Student: What kind of surface does the binder cover on this target, profilin from Cyberlindnera jadinii?

Tutor: It covers several strands, the loops around them and a little of a helix, with a mix of hydrophobic and charged side chains. All the structures and binding outcomes here are computed, and none is measured.

Student: The target sequence is: MVENELRRLVEESGILSPEGALLFSKDGVLGSYGVAKLEDFDDLRDLKLTKEGFGLYELHSYKILILAKGNETLAVYTKSRP

The starting binder, a nanobody, is: QVQLQESGGGLVQAGGSLRLSCAASEHTDSISALGWFRQAPGKEREFVAAIFLDFNYTYYADSVKGRFTISRDNAKRTQYLQMSSLKPEDTAVYYCAAEESGRPPVEEEDYDYWGQGTQVTVSS

Modelled complex:
Amino acid sequence: MVENELRRLVEESGILSPEGALLFSKDGVLGSYGVAKLEDFDDLRDLKLTKEGFGLYELHSYKILILAKGNETLAVYTKSRP
Amino acid sequence: QVQLQESGGGLVQAGGSLRLSCAASEHTDSISALGWFRQAPGKEREFVAAIFLDFNYTYYADSVKGRFTISRDNAKRTQYLQMSSLKPEDTAVYYCAAEESGRPPVEEEDYDYWGQGTQVTVSS
């Protein structure tokens, strides 16, 4: 997925104030934009998620919403509240 | 500390609708998620729905998906649980809850503040 397609998908999703996103599978990063860094994959790949495929994480002063569906995982970054 | 107050519970016929409200007693910027739980007599409290405020993201337990909708009125610091197509098995005390940042808010132990509950009774 090219960067602009991922950005558009996330910004049109209704998720509030996205600053970036990382899309990945078990095999690696499929796409990223904004404040998401490729090396974040190593921190995010093994997070425990609910049975619904959902998680929250905090990395580099960002809050990250984790959504897993099928073989793909989407991490959406937003700024931590003050 | 934040105090939560539920309202809107009551008796309703099966197939009916009801809207619960949860108001915060004071403003706080530290709240990152709001949720609803319910407890039927003799059962453990179970997750119903939540909204993550920083993401405006909602999610639901499978048993209520498609029938219940969580929403928020930012101006009033109030959230709502719209319940539709109610069934007798939805009968329970409904609690709203709030979480301060840093944890995935999917278990009741992840929530820091709780309301006193409001009874919903669905008759056949």

Tutor: We number each chain sequentially, without an antibody scheme. Each round tests a replacement in the binder against the reference, the best design so far. The starting design has no reliable placement on the target, so comparisons are tentative while that holds.

Student: Does D29S, in CDR1, sacrifice binding strength?

Tutor: No, predicted strength is about the same. Serine removes a negative charge, but neither version settles on the target, so there are no dependable contacts to compare.

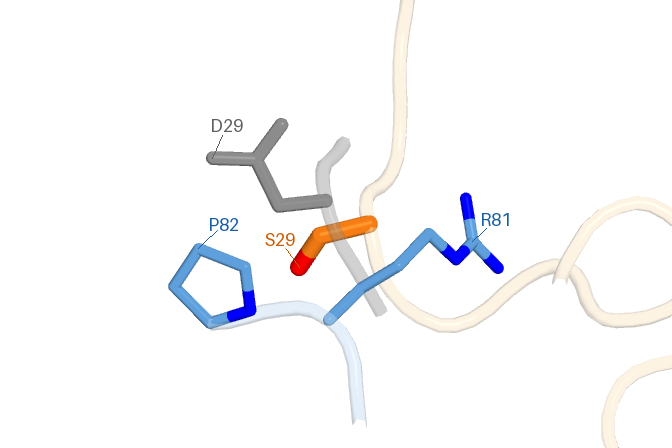
D29S near the target's Arg81 and Pro82, with the old side chain gray, the new one orange and target residues blue. Only one of the repeated predictions is pictured each time, with dashes for its possible hydrogen bonds; the text goes by what most predictions agree on, which may be fewer bonds.

Student: Is Y57I, in CDR2, a favourable change?

Tutor: No, it is predicted to be unfavourable. Isoleucine is still hydrophobic but is smaller and lacks the flat ring. Size or shape may matter here, though both placements are too uncertain to show how.

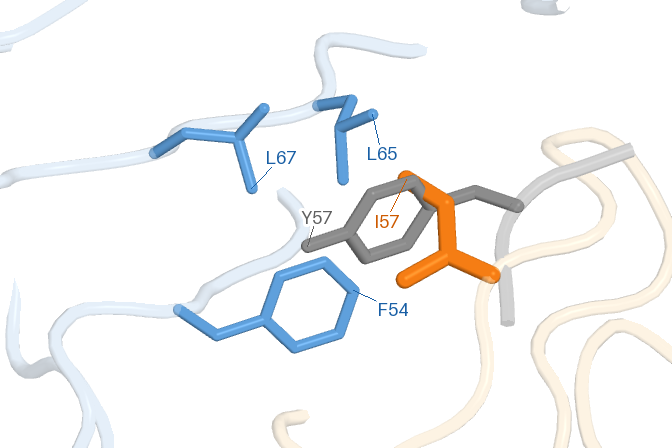
Y57I with the target's Phe54, Leu65 and Leu67.

Student: How does D54W, also in CDR2, change binding?

Tutor: It erodes predicted binding. A small acid becomes a bulky, neutral ring system. Either the lost charge or the added volume could be responsible, and there is no trustworthy pose to decide between them.

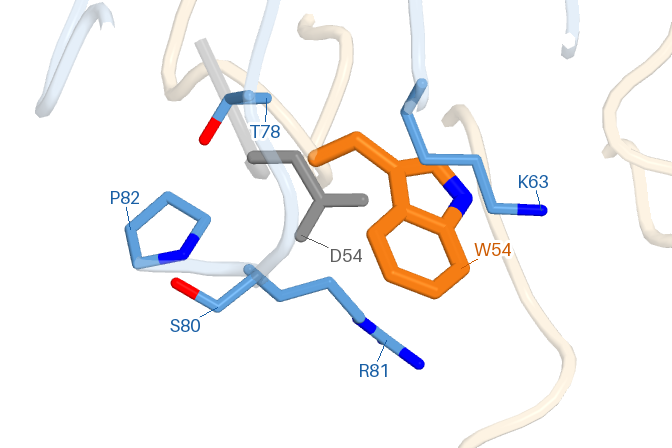
D54W with the target's Lys63, Thr78 and Arg81.

Student: Does F52N, in the same loop, tend to improve or spoil binding?

Tutor: It tends to spoil it in the prediction. Asparagine is smaller and much more polar than phenylalanine, which suggests a need for a hydrophobic side chain, although no firm contacts support that.

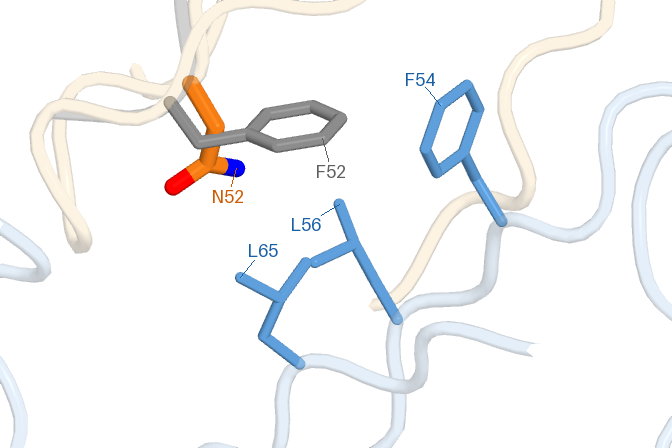
F52N with the target's Phe54, Leu56 and Leu65.

Student: Does T28Q, in CDR1, represent an improvement?

Tutor: No, computed binding is neither better nor worse. One neutral polar side chain gives way to a longer one, and the binder's position stays unresolved.

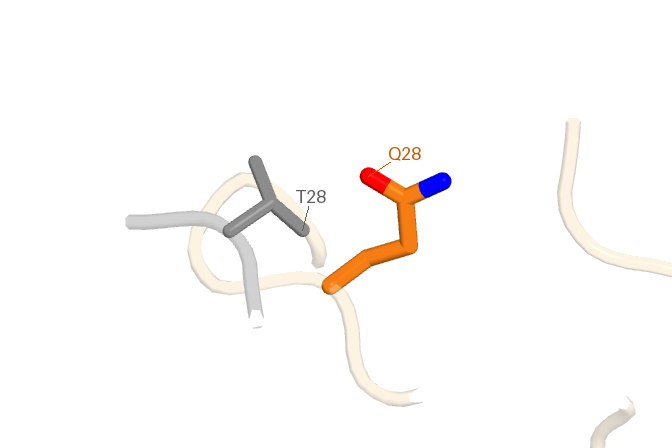
T28Q, with no target residue near enough to draw.

Student: What is the expected affinity change for S101G, in CDR3?

Tutor: None to speak of is predicted. Glycine drops the hydroxyl and loosens the backbone, but the binder finds no definite position either way.

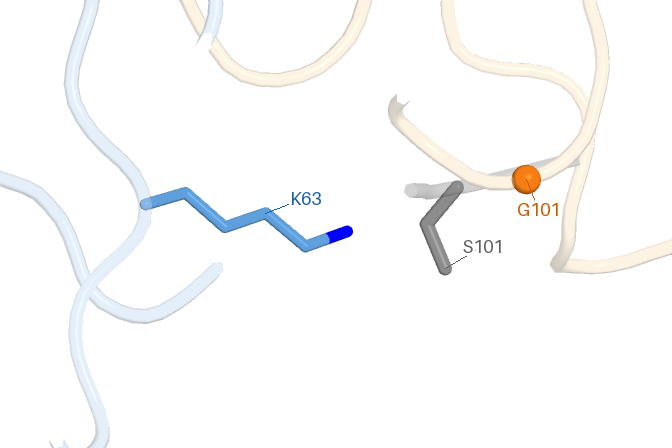
S101G with the target's Lys63.

Student: Does S101T cost any binding strength?

Tutor: No, modelled strength is preserved. Threonine keeps the hydroxyl and adds a methyl group. The position seems tolerant, as far as such uncertain structures can tell us.

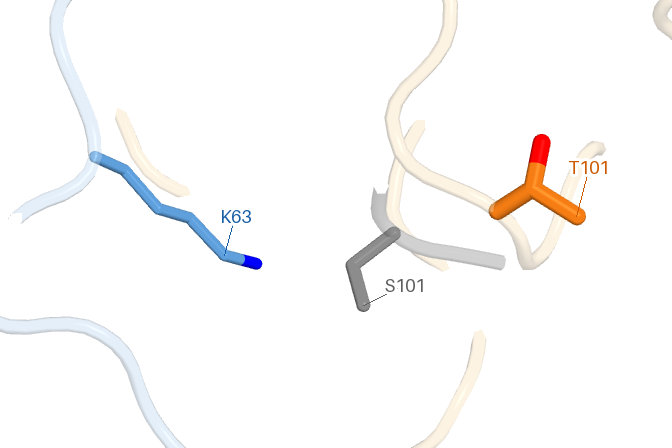
S101T with the target's Lys63.

Student: Is F55Y, in CDR2, favourable for binding?

Tutor: No, the prediction is unfavourable. The only addition is a hydroxyl at the ring's tip. That could be costly in a tight, hydrophobic space, but without a credible pose this is conjecture.

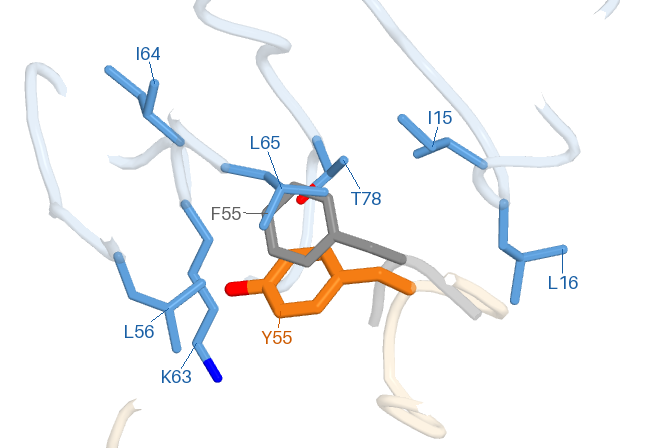
F55Y with the target's Ile15, Leu56, Ile64 and Leu65.

Student: What does D54R do to binding?

Tutor: It weakens computed binding. Arginine reverses the charge and lengthens the side chain. Since tryptophan also does worse, something about aspartate may be useful, though neither pose is firm enough to identify it.

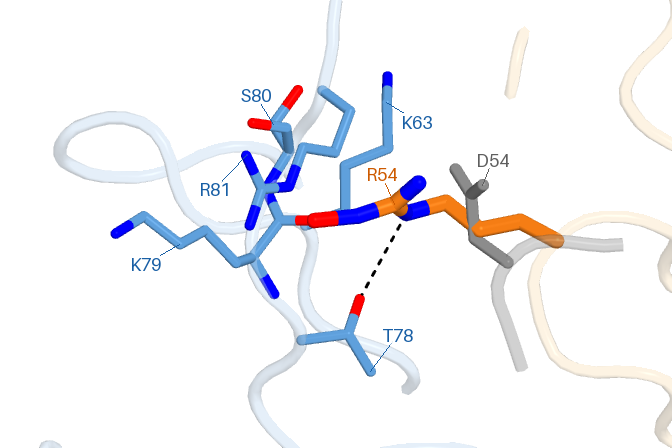
D54R with the target's Lys63, Lys79 and Arg81.

Student: Does I31K, in CDR1, help or harm binding?

Tutor: It seems to do neither in the prediction. Even exchanging a hydrophobic side chain for a positive one leaves the binder without a clear site.

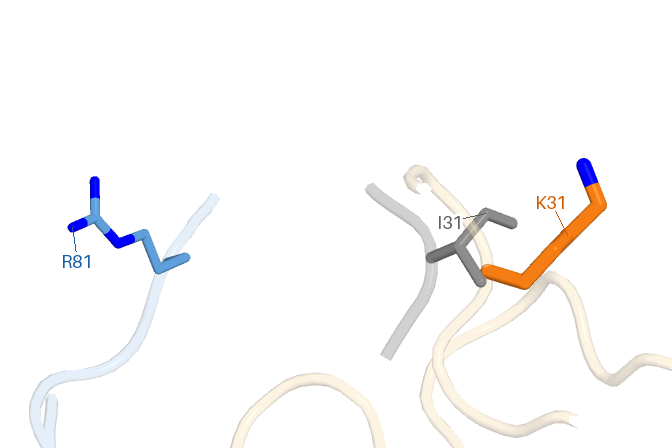
I31K with the target's Arg81.

Student: Is Y59E, in CDR2, an improvement?

Tutor: Yes, a predicted improvement. The binder now takes a well-defined position, with its Glu59 lying against the target's Phe54. A glutamate's methylene groups can rest on a ring while its charge stays in water. Tyrosine may have been too bulky, but with no reliable earlier pose, the contacts cannot establish the cause. Y59E becomes part of the reference.

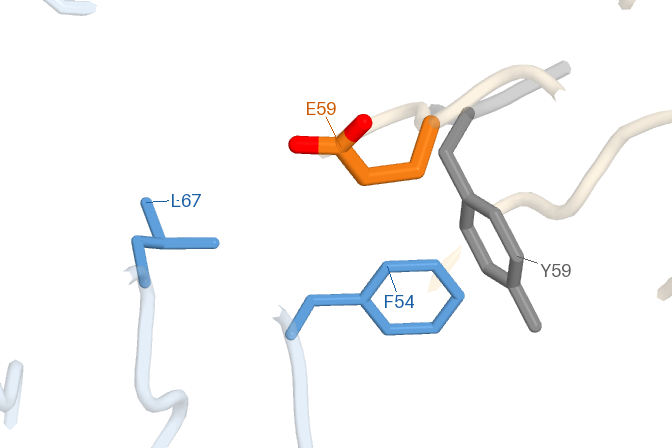
Y59E with the target's Phe54 and Leu67.

Student: What affinity change is expected for Y57Q?

Tutor: A predicted decrease. In the reference, the binder's Tyr57 rests on the target's Ile15, Leu65 and Leu67. With glutamine, the placement becomes uncertain again. A polar amide probably covers those hydrophobic side chains poorly, and the earlier isoleucine result suggests that hydrophobicity without a broad ring is not enough.

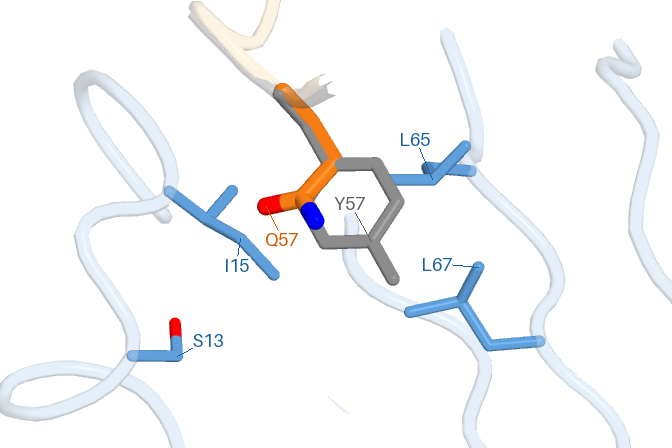
Y57Q with the target's Ile15, Leu65 and Leu67.

Student: Does S101K give up binding strength?

Tutor: No, predicted strength holds about level. The binder's Ser101 only grazes the target's Glu58, and lysine just brushes the target's Lys63, Ser80 and Arg81. Such glancing contacts probably contribute little, which fits the indifference to glycine and threonine. The reference keeps serine.

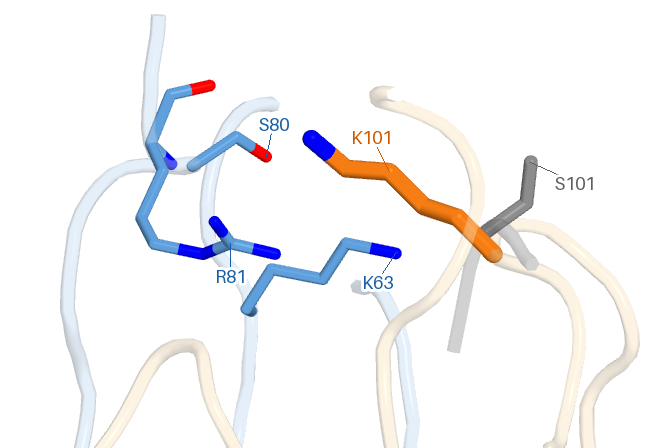
S101K with the target's Lys63, Ser80 and Arg81.

Student: Is F52M a favourable change?

Tutor: Yes, strongly favourable in the prediction. The binder's Phe52 sits against the target's Phe54, Leu56 and Leu65, and methionine meets the same residues, so the contacts alone do not explain the large gain. A flexible hydrophobic chain may fit among them better than a rigid ring, whereas asparagine would be too short and polar. The reference now carries Met52 along with Glu59.

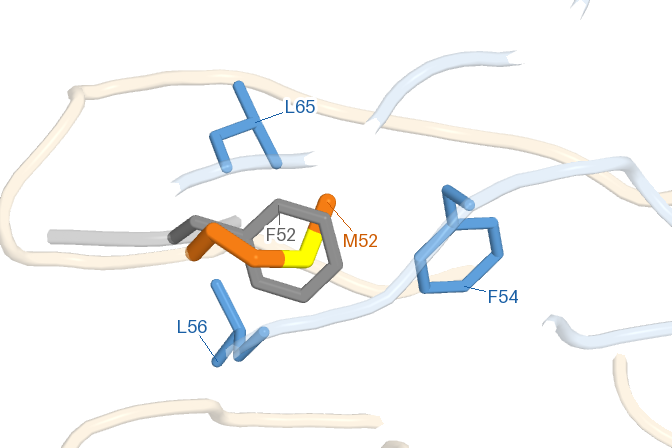
F52M with the target's Phe54, Leu56 and Leu65.

Student: How does P105G, in CDR3, affect binding?

Tutor: It boosts modelled binding. The binder's Pro105 leans on the target's Lys48, whereas Gly105 forms a hydrogen bond between its own backbone and that of the target's Leu56. The binder's Glu107 also gains a hydrogen bond to the backbone of the target's Thr50. Proline restricts the chain and has no amide hydrogen, so glycine plausibly frees the loop to lie along the target's strand. This replacement is carried forward.

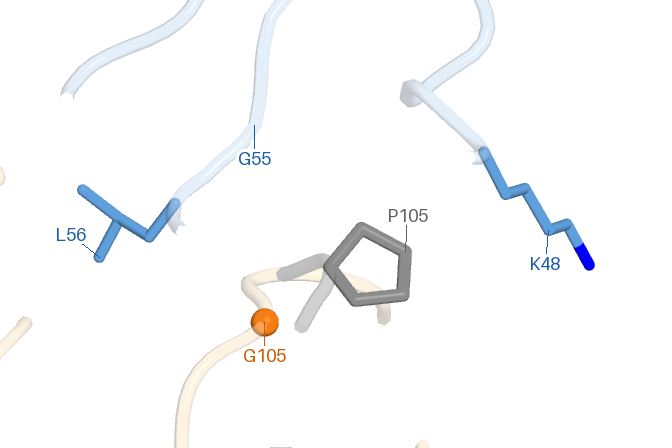
P105G with the target's Lys48, Gly55 and Leu56.

Student: Does D54F tend to improve binding or spoil it?

Tutor: It spoils predicted binding badly. The binder's Asp54 lies against the target's Lys63 and forms salt bridges with both that lysine and the target's Arg81. With phenylalanine, the binder no longer has a dependable position. Phenylalanine, tryptophan and arginine all remove the negative charge and add bulk, so I infer that this positive spot suits a small acid.

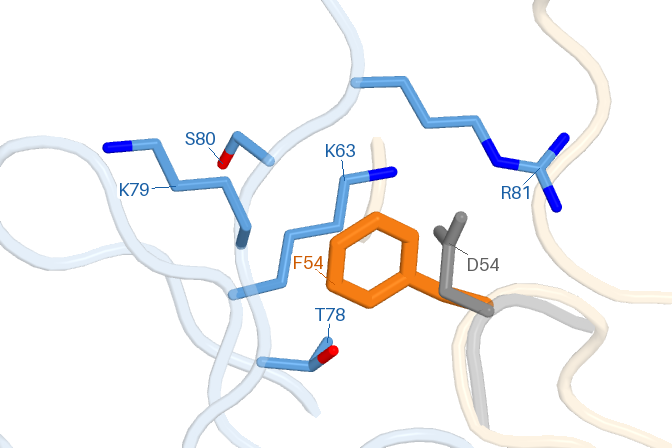
D54F laid onto the earlier design's pose, with the target's Lys63, Thr78 and Arg81.

Student: Does Y57W represent an improvement?

Tutor: Yes, computed binding improves. The binder's Trp57 covers the target's Ile15, Leu65 and Leu67, just as tyrosine does. With the partners unchanged, the likely explanation is that the wider ring system buries more of their surface. That also fits the losses with the smaller isoleucine and glutamine. Trp57 joins the reference.

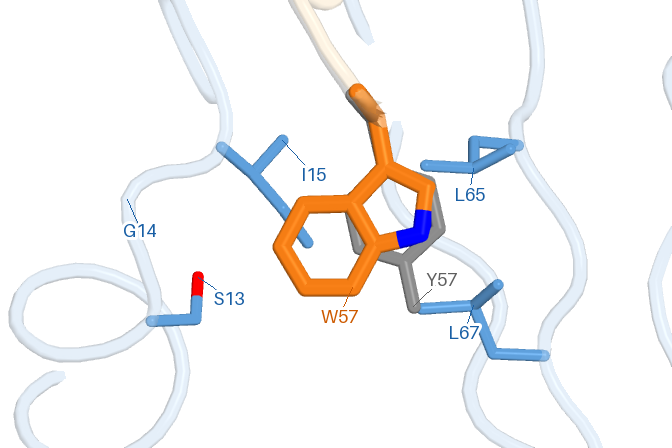
Y57W with the target's Ile15, Leu65 and Leu67.

Student: What change in affinity is expected from F55W?

Tutor: A large predicted decrease. The binder's Phe55 nestles among the target's Ile15, Leu56, Lys63, Ile64, Leu65 and Thr78, and its backbone hydrogen-bonds to that of the target's Leu16. Tryptophan keeps all this, reaches the target's Val76 and adds a hydrogen bond to that residue's backbone.

The added contacts do not account for the loss. Since tyrosine also does worse, phenylalanine may already fill the pocket, leaving a larger or more polar ring to fit only under strain.

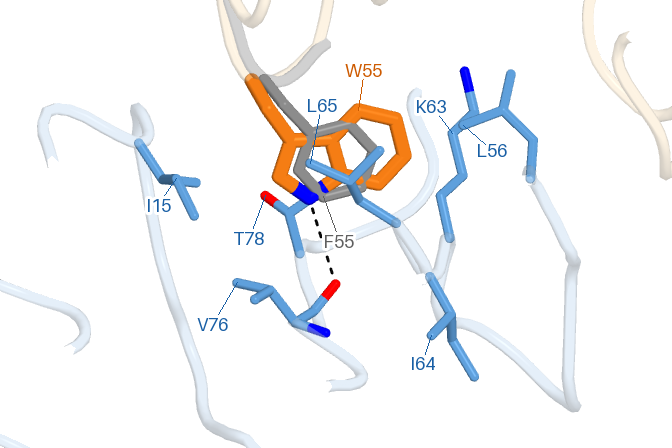
F55W with the target's Ile15, Leu56, Leu65, Val76 and Thr78.

Student: Does G105D sacrifice binding strength?

Tutor: Yes, predicted strength falls. The backbone hydrogen bond from the binder's Gly105 to the target's Leu56 disappears, and aspartate makes no lasting contact in its place. The binder's Val106 also leaves the target's Phe54 and Gly55, and its Glu107 stops resting on the target's Thr50. As aspartate and proline both trail glycine, the loop probably needs glycine's small size or backbone freedom to come close.

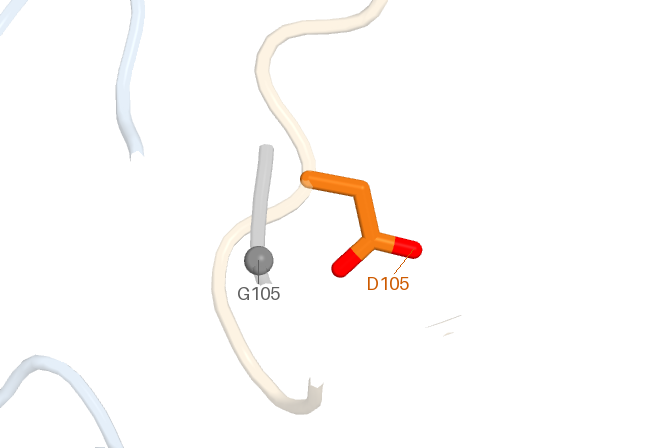
G105D with the old binder laid onto the new pose and no target residue near enough to draw.

Student: Which design comes out best overall?

Tutor: The one combining Y59E, F52M, P105G and Y57W. It is predicted to bind far better than the start, and its modelled interface is well defined.

Its sequence is: QVQLQESGGGLVQAGGSLRLSCAASEHTDSISALGWFRQAPGKEREFVAAIMLDFNWTEYADSVKGRFTISRDNAKRTQYLQMSSLKPEDTAVYYCAAEESGRPGVEEEDYDYWGQGTQVTVSS

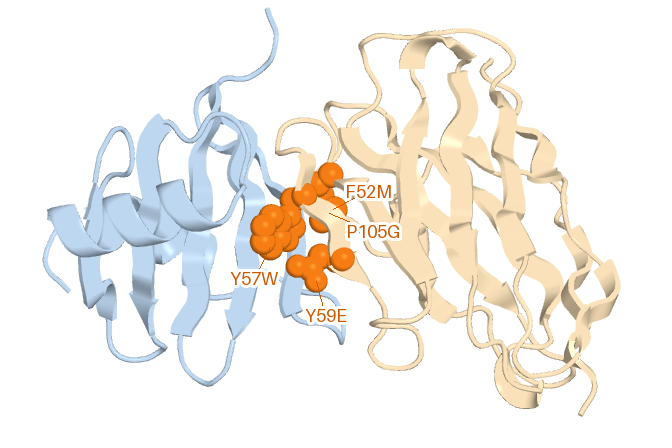
The whole final complex, with the target pale blue, the binder pale orange and the side chains that differ from the start as orange spheres.

Student: So what does this target want from a binder?

Tutor: The predictions favour a closely fitted hydrophobic centre, supplied by CDR2. That means flexible methionine at binder position 52 against the target's Phe54, Leu56 and Leu65, phenylalanine at 55 in the pocket around the target's Ile15 and Ile64, and broad tryptophan at 57 over the target's Ile15, Leu65 and Leu67. Beside these, they favour aspartate at binder position 54, paired with the target's Lys63 and Arg81, and glutamate over tyrosine at 59.

In CDR3, they favour glycine at 105, bonded to the backbone of the target's Leu56. Next to it, the binder's Val106 lies on the target's Phe54, Gly55 and Leu56, and its Glu107 meets the target's Lys48 and Thr50, although neither is varied here. Binder position 101 appears tolerant, even though its serine hydrogen-bonds to the target's Lys63 in the final model. The CDR1 replacements make little difference, but they are tested only while the pose is uncertain.

The predictions argue against a small polar side chain at binder position 52, a bulky or positive one at 54, a larger ring at 55, a smaller side chain at 57, and proline or aspartate at 105.